# Mutating a helical minibinder against a Nostoc tetratricopeptide repeat protein

The binder covers a surface made of neighbouring helices and a connecting loop on a tetratricopeptide repeat protein from Nostoc sp., where nonpolar side chains lie among polar and charged ones. The binder itself has 84 residues and meets this surface with two helices.

Target sequence: MKQKPDDVVAYVRLAKLLSDQNKTEAALALFQQALKIEPSVQIYTDLGMWLLDIQKPEEAIAAFQEALRLNPGHQNAAQAFNKLQHNSHDR

Starting binder: SNLEAAISRASRTITKLETLTALTEIKASAAKRAIRKSGKATKKQRAALKKYKFLIRGLEKAVRKVERKRRRLQRALRRARRSQ

Modelled complex:
């Protein structure tokens, strides 16, 4: 069973709806939850745009900077490396 | 004075956004050059270029949004000065 990207998209859509209702703190919490599930350039860019809409331009700059820092990323060779180290020690 | 400070903040925000746009364009150009050099884009290279293009579009929208706000503030300042 997979966590679906749909959950993340729904959190971002709900955040924008809550923001339209002036529930800014709840909206921010949903952006943060979306980033916990799947940090992505798309979510940080959406967050940056939303932070401009709520007149927080320095925080918007930080979100766009995070979008730029995010790589599509090396997945994680460290996990495979750790398994190799364990095998060599074990026998 | 409040209006002047808000206009200054908007101008600084625009400059920061334009700097990020330029940096992102540099990264996108580097990704394009790497693809041309290899003759075939890897999945990772295609994903990186797609992300940079998405971010550039978002930053350009952000600049336009802040420019519109700055123009509104500048008009308000002009009106306030004419009232004096």
């Amino acid at each position: 069973m997979k966590q679906k990207p749909d959950d993340v998209v729904a959190y971002v859509r709900l955040a924008k709806l809550l923001s339209d209702q002036n529930k800014t703190e709840a909206a921010l919490a949903l952006f943060q939850q979306a980033l916990k599930i799947e940090p992505s350039v798309q979510i940080y860019t959406d967050l940056g745009m939303w932070l401009l809409d709520i007149q927080k331009p320095e925080e918007a700059i930080a979100a766009f900077q995070e979008a730029l820092r995010l790589n599509p990323g090396h997945q994680n060779a460290a996990q495979a490396f750790n398994k190799l180290q364990h095998n060599s020690h074990d026998r | 004075s409040n209006l002047e400070a808000a206009i200054s903040r908007a101008s600084r925000t625009i400059t920061k956004l334009e700097t990020l746009t330029a940096l992102t364009e540099i990264k996108a150009s580097a990704a394009k050059r790497a693809i041309r050099k290899s003759g075939k884009a890897t999945k990772k290279q295609r994903a990186a270029l797609k992300k940079y293009k998405f971010l550039i579009r978002g930053l350009e929208k952000a600049v336009r949004k802040v420019e519109r706000k700055r123009r509104r503030l500048q008009r308000a300042l002009r009106r306030a000065r004419r009232s004096q």

All structures and outcomes here are computed, not measured, and each binding change reflects how a structure prediction model rates the variant's interface. Mutations are always in the binder, and each candidate is compared with the parent sequence, meaning the best design up to that point.

## Lys16His, Lys51Met, Tyr52Ser and Ala62Met

This candidate is predicted to impair binding severely. On helix 1, His16 still touches target Ile61 but lacks the lysine's salt bridge to target Glu58. On helix 2, Met51 adds target Pro72 to its Val41 contact, Ser52 hydrogen bonds to target Asn71, and Met62 leaves target Phe64 for Met49 and Leu52. The whole binder shifts, so the new contacts may reflect a poorer seating. The starting design remains the parent sequence.

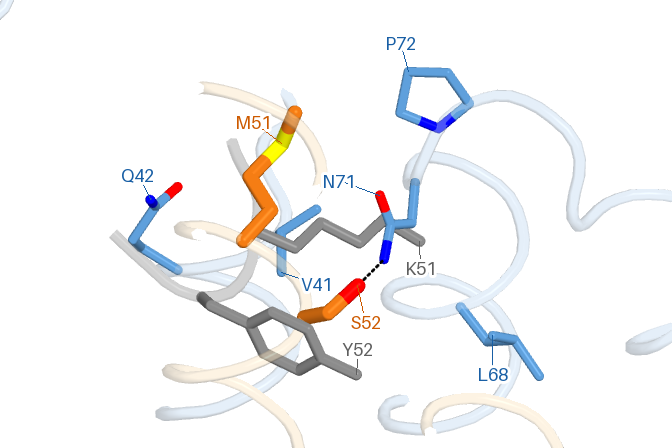
Lys51Met and Tyr52Ser near target Val41, Asn71 and Pro72, with old side chains in gray, new ones in orange and target residues in blue. Each close-up shows one of several predicted models, with close polar atoms joined by dashes; the description keeps to bonds found in a majority of the models.

## Thr19Val and Gln74Arg

The calculation strongly disfavors this pair, and neither is kept. The model cannot place the binder with confidence. Neither Thr19 on helix 1 nor Gln74 on helix 2 has a steady target contact in the parent sequence, so the contacts offer no explanation.

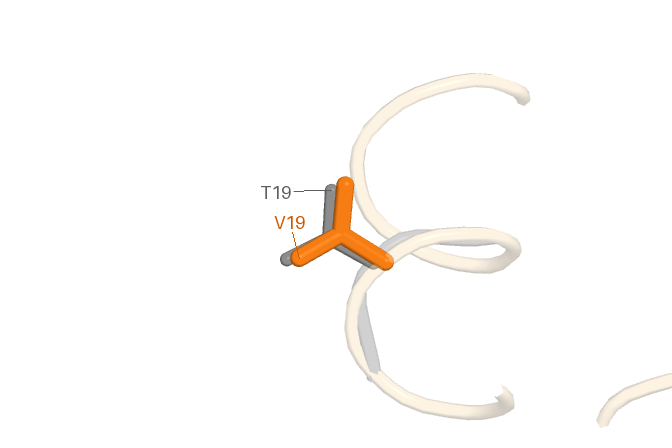
Thr19Val overlaid on the parent pose, with no target residue near enough to draw.

## Leu20Trp and Ala62Ser

These mutations are expected to hurt badly and are dropped. In the parent sequence, Leu20 rests against target Gln65 and Ala62 against target Phe64, but the candidate has no reliable docked structure. Tryptophan may be too bulky, or serine's hydroxyl may be unwelcome beside an aromatic ring.

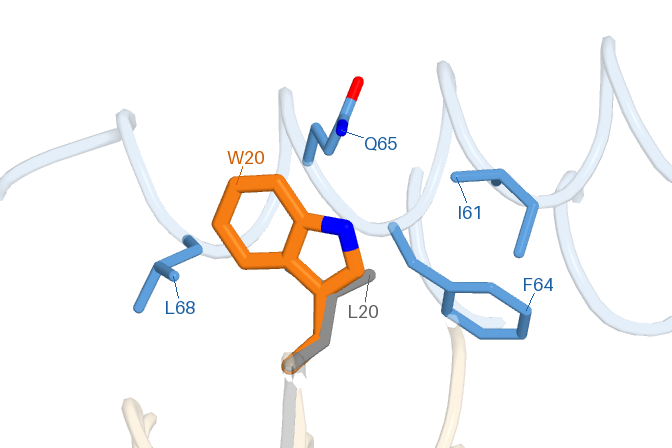
Leu20Trp overlaid on the parent pose, near target Ile61, Phe64, Gln65 and Leu68.

## Thr13Ile and Leu55Met

Binding is predicted to be impaired, so the parent sequence stays. Ile13 on helix 1 reaches target Ile61 as well as Pro57. Met55 on helix 2 keeps target Ala67 and Leu68 while extending to Val41 and Phe64, and binder Leu23 replaces Thr24 against that same Leu68. Touching more residues need not mean fitting better, and flexible methionine may fill this site less snugly than branched leucine.

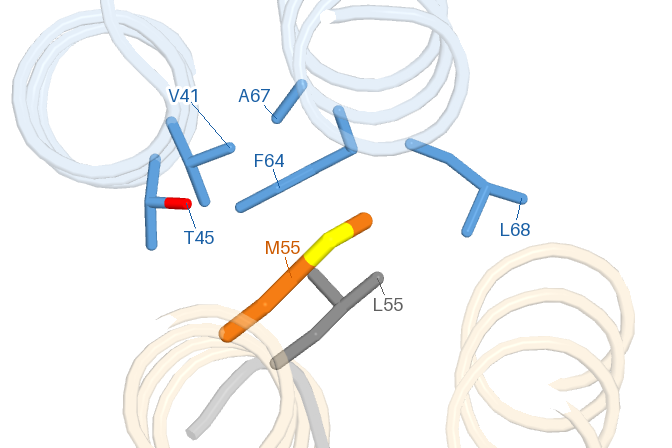
Leu55Met among target Val41, Thr45, Phe64, Ala67 and Leu68.

## Ala34Glu and Lys51Gly

The calculation strongly favors this candidate, which becomes the parent sequence. Position 34 on helix 1 has no steady target contact before or after. Lys51 leans on target Val41, whereas Gly51 only grazes Val41 and Asn71. Meanwhile, binder Leu23 and Tyr52 settle against target Leu68, and binder Lys27 reaches target His74. Removing a long side chain plausibly lets the surfaces close together, though a contribution from Glu34 cannot be excluded.

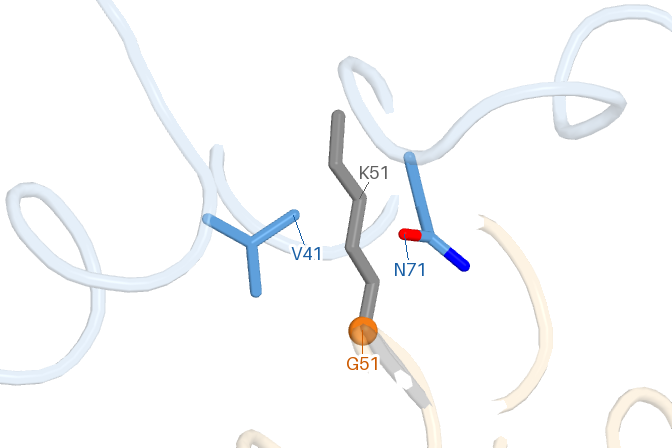
Lys51Gly beside target Val41 and Asn71, with the two binders superposed.

## Lys27Glu, Lys32Arg, Ala48Gly and Gln74Ser

This set is predicted to improve binding, and all of it is carried into the new parent sequence. Where Lys27 simply touches target His74, Glu27 lies along His74, Gln75 and Ala77 and hydrogen bonds to the backbone of Gln75, Asn76 and Ala77. A carboxylate suits the exposed backbone NH groups where a loop enters a helix, making it the likeliest contributor, although it is not tested alone.

Gly48 on helix 2 keeps the backbone hydrogen bond to target Asn71 but gives up alanine's contact with Pro72. Binder positions 32 and 74 have no steady contacts either way. Along helix 1, Lys16 and Thr19 gain target Phe81 and Lys16 also reaches Gln85, while Leu23 leaves target Leu68.

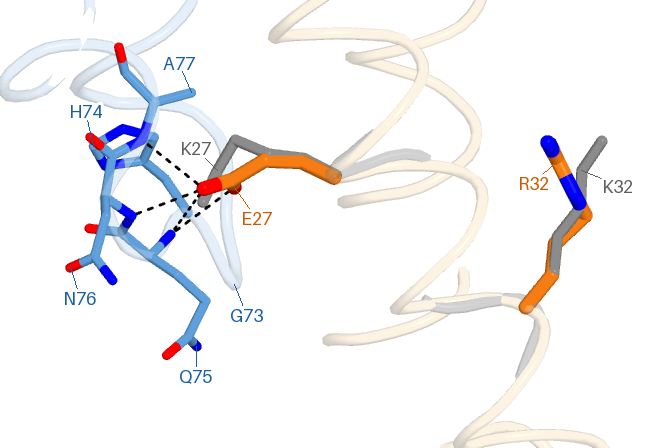
Lys27Glu and Lys32Arg with target residues Gly73 to Ala77, the two binders superposed.

## Thr13Val, Lys16Ala, Leu23Arg and Ala47Val

Predicted binding is essentially unchanged, and the parent sequence stands. Ala16 keeps target Ile61 but loses Phe81, Gln85 and the Glu58 salt bridge, and Arg23 abandons leucine's contacts with target Ala80 and Phe81. Val13 adds target Ile61, while Val47 stays on target Pro72. Binder Arg9 now pairs with Glu58, which may offset the missing lysine.

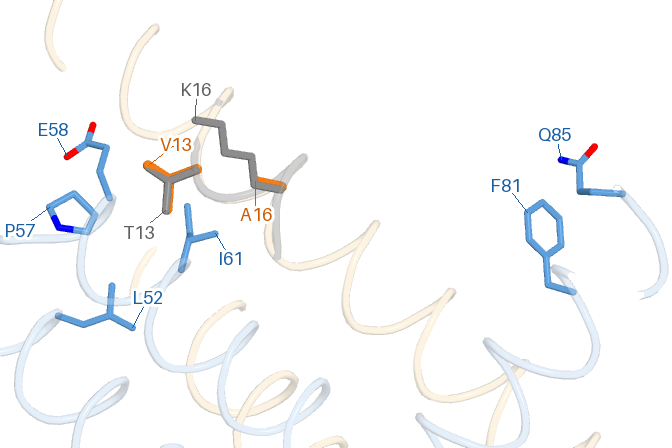
Lys16Ala and Thr13Val near target Pro57, Glu58, Ile61, Phe81 and Gln85.

## Leu20Met and Tyr52Ile

This pair is expected to hurt and is set aside. Met20 trades target Phe81 for Ile61, Phe64 and Leu68 while keeping Gln65. Ile52 retains target Asn71 but loses tyrosine's contact with Leu68 and its hydrogen bond to the His74 backbone. Binder Lys16 also loses its salt bridge. Tyrosine's combination of a broad ring and a polar tip seems hard to replace, though Met20 may share the blame.

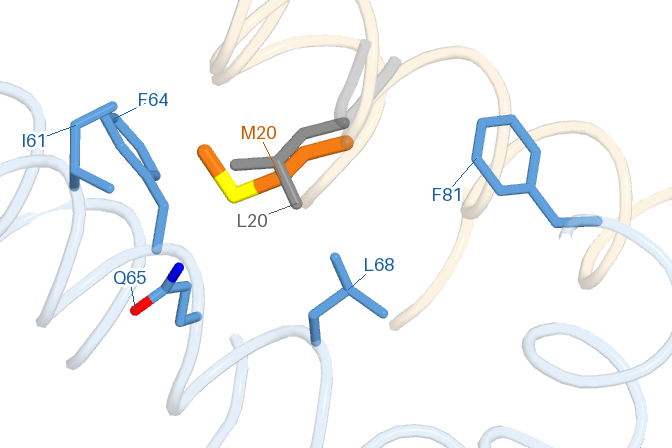
Leu20Met among target Ile61, Phe64, Gln65, Leu68 and Phe81.

## Ala62Leu and Val66Phe

A large impairment in binding is predicted, and both mutations are discarded. Leu62 keeps target Phe64 and adds Met49 and Leu52, while Phe66 touches target Leu52 just as valine does. On helix 1, Ile26 gains target Ala80 and Phe81, but Thr13 loses target Pro57 and Lys16 loses Phe81 and Gln85. Extra bulk on helix 2 may be levering the other helix out of position.

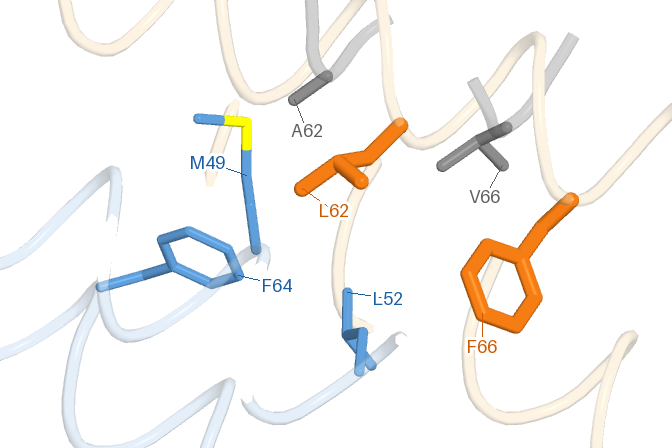
Ala62Leu and Val66Phe beside target Met49, Leu52 and Phe64.

## Tyr52Val and Leu55Ser

This combination is heavily disfavored by the calculation and goes no further. Val52 holds only target Asn71, losing Leu68 and the bond to the His74 backbone. Ser55 swaps leucine's nonpolar contacts with target Ala67 and Leu68 for a hydrogen bond to Asn71. Binder Glu27 also bonds to Asn71, while losing the target backbone at Gln75 and Asn76. The new polar contacts apparently cannot repay the lost nonpolar cover and loop bonds.

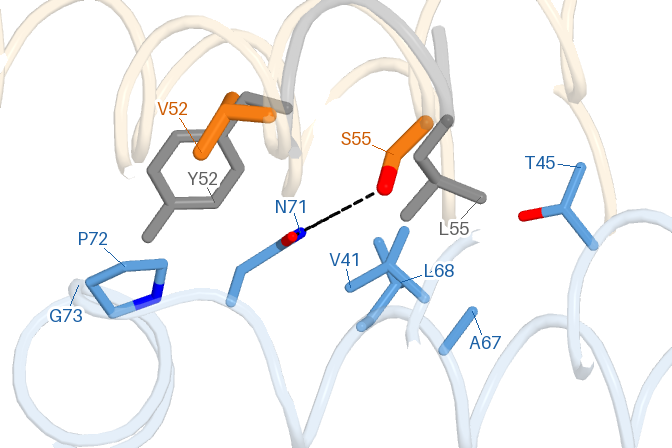
Leu55Ser and Tyr52Val near target Val41, Ala67, Leu68 and Asn71.

## Leu23Gln and Lys69Ala

These mutations are expected to make little difference, so the parent sequence is retained. Gln23 moves from target Ala80 and Phe81 to Leu68, and Ala69 on helix 2 loses the hydrogen bond to target Gln55. Binder Lys16 and Thr19 also release Phe81. These contacts look dispensable, or are balanced by binder Leu20 reaching target Phe64 and binder Glu27 bonding to target His74.

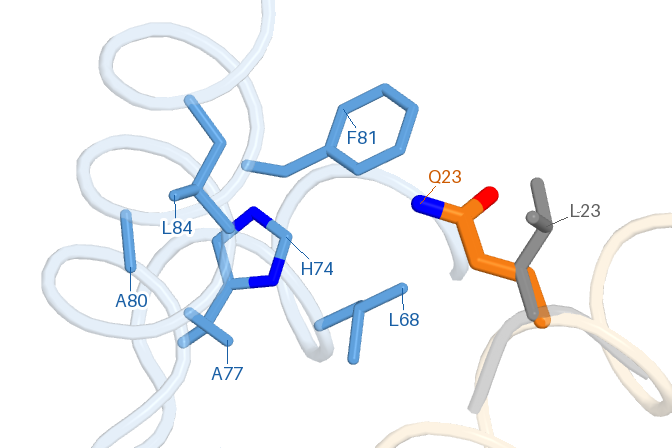
Leu23Gln near target Leu68, Ala80, Phe81 and Leu84.

## Leu17Tyr, Leu23Met, Thr24Ile and Glu27Leu

This helix 1 set is predicted to impair binding sharply and is not adopted. Tyr17 keeps target Ile61 and Phe64, adding Leu52 and a hydrogen bond to the Pro57 backbone. Met23 holds target Phe81 but not Ala80, and Ile24 stays on target Leu68. Leu27 touches only target Ala77, and its side chain cannot accept glutamate's hydrogen bonds. That loss is a plausible cause, though the larger Tyr17 could also matter.

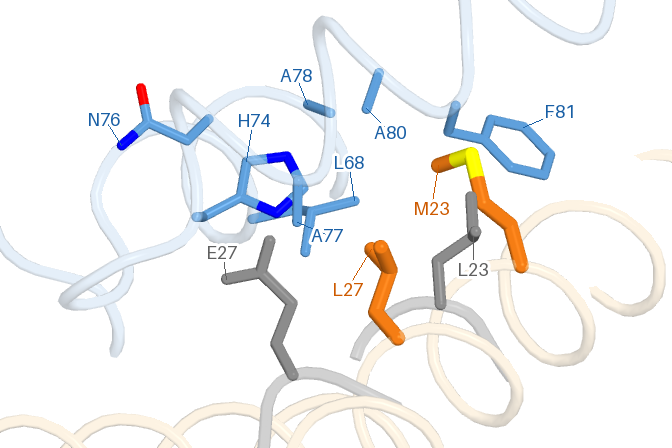
Glu27Leu and Leu23Met near target His74, Asn76, Ala77, Ala80 and Phe81.

## Lys16Met and Leu55Met

Together these are expected to hurt greatly, and the parent sequence is unchanged. Met16 preserves contact with target Ile61, Phe81 and Gln85 but has no charge to pair with Glu58, and no replacement salt bridge appears. Met55 again extends to target Val41, while binder Tyr52 loses its bond to the target His74 backbone. Either mutation could be responsible, as both candidates carrying Met55 are disfavored.

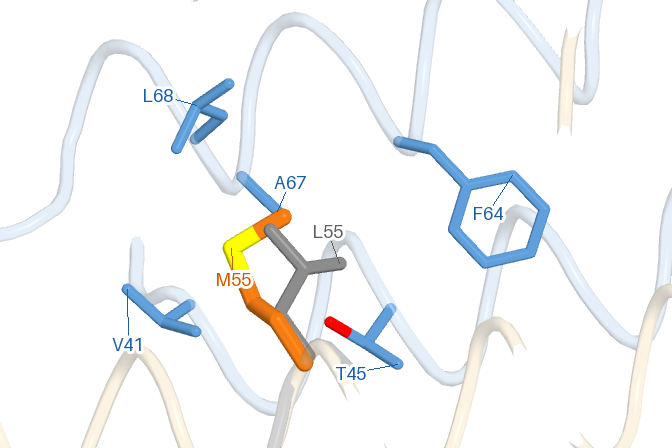
Leu55Met with target Val41, Thr45, Phe64, Ala67 and Leu68.

## Glu27Ala and Lys44Asn

The calculation disfavors this pair, which is left behind. Ala27 only brushes target Ala77, giving up the backbone hydrogen bonds at Gln75, Asn76 and Ala77. On helix 2, Asn44 hardly reaches target Pro72, which lysine lies against, and binder Ala47 loses that proline too. Both mutations loosen the hold on one loop, supporting its importance without separating their effects.

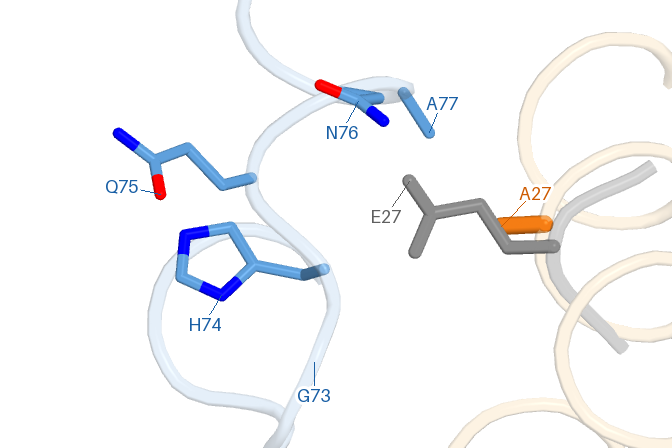
Glu27Ala beside target Gly73, His74, Gln75, Asn76 and Ala77.

## Leu55Phe and Ala62Phe

This candidate is predicted to impair binding drastically and is rejected. No trustworthy binding arrangement emerges. In the parent sequence, Leu55 sits against target Ala67 and Leu68, and Ala62 against target Phe64. Rigid aromatic rings probably need more room than one or both sites offer.

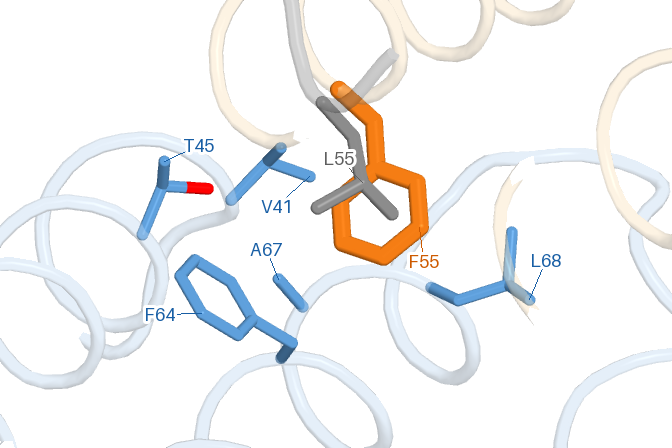
Leu55Phe near target Val41, Thr45, Phe64, Ala67 and Leu68.

## Gly51Val and Ala62Phe

The pair is strongly disfavored by the calculation, and neither mutation is retained. The binder's placement is again uncertain. Valine puts a branched side chain where glycine skims target Val41 and Asn71, so it may obstruct a close approach. However, Phe62 is shared with the previous candidate and could account for the result alone.

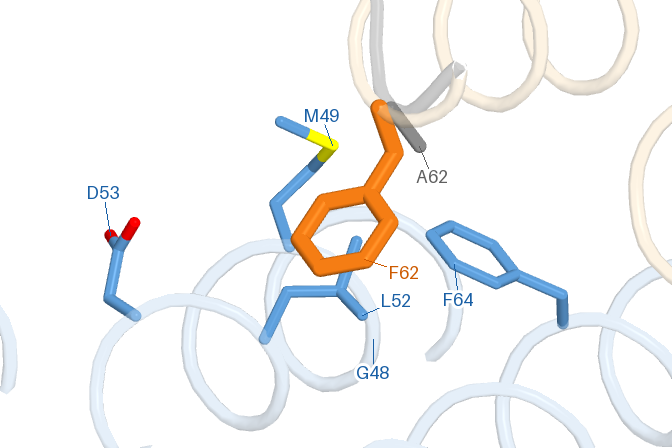
Ala62Phe overlaid on the parent pose, near target Met49, Leu52, Asp53 and Phe64.

## What this target wants from a binder

The best design carries Lys27Glu, Lys32Arg, Ala34Glu, Ala48Gly, Lys51Gly and Gln74Ser. It is predicted to bind much better than the starting design, with a confidently modelled interface.

Final binder: SNLEAAISRASRTITKLETLTALTEIEASAARREIRKSGKATKKQRAGLKGYKFLIRGLEKAVRKVERKRRRLSRALRRARRSQ

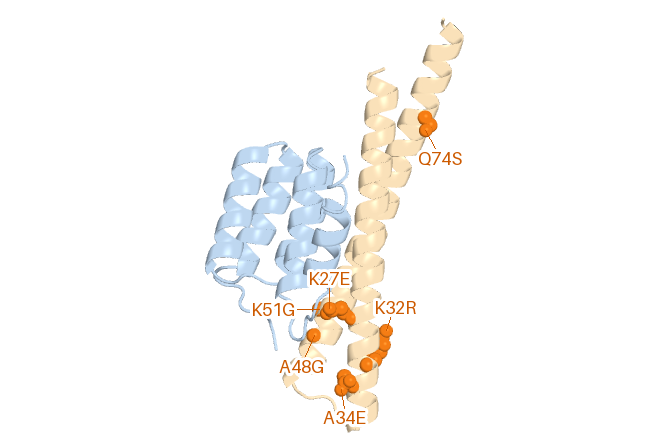
The final complex, with the target in pale blue, the binder in pale orange and side chains that differ from the start as orange spheres.

Every candidate combines mutations, so preferences at single positions are inferences. The predictions favor moderately sized nonpolar side chains over target Ile61, Phe64, Ala67 and Leu68, supplied by binder Leu17, Leu55 and Leu59, with Leu20 alongside. Binder position 62 appears to need something both small and nonpolar, since candidates with serine, leucine, methionine or phenylalanine all fare much worse than those with alanine.

At the target loop from Asn71 to Asn76, the predictions favor a close approach and backbone hydrogen bonds. The binder provides a carboxylate at Glu27, a hydroxyl-bearing ring at Tyr52 and minimal bulk at Gly48 and Gly51. A positive partner for target Glu58 also looks useful, whether binder Lys16 or Arg9, while binder positions 23 and 69 seem more tolerant.

The calculations argue against enlarging binder residues 51 and 62, replacing Leu55, or trading the hydrogen bonding groups at 27 and 52 for purely nonpolar ones, even when the candidate gains contacts elsewhere.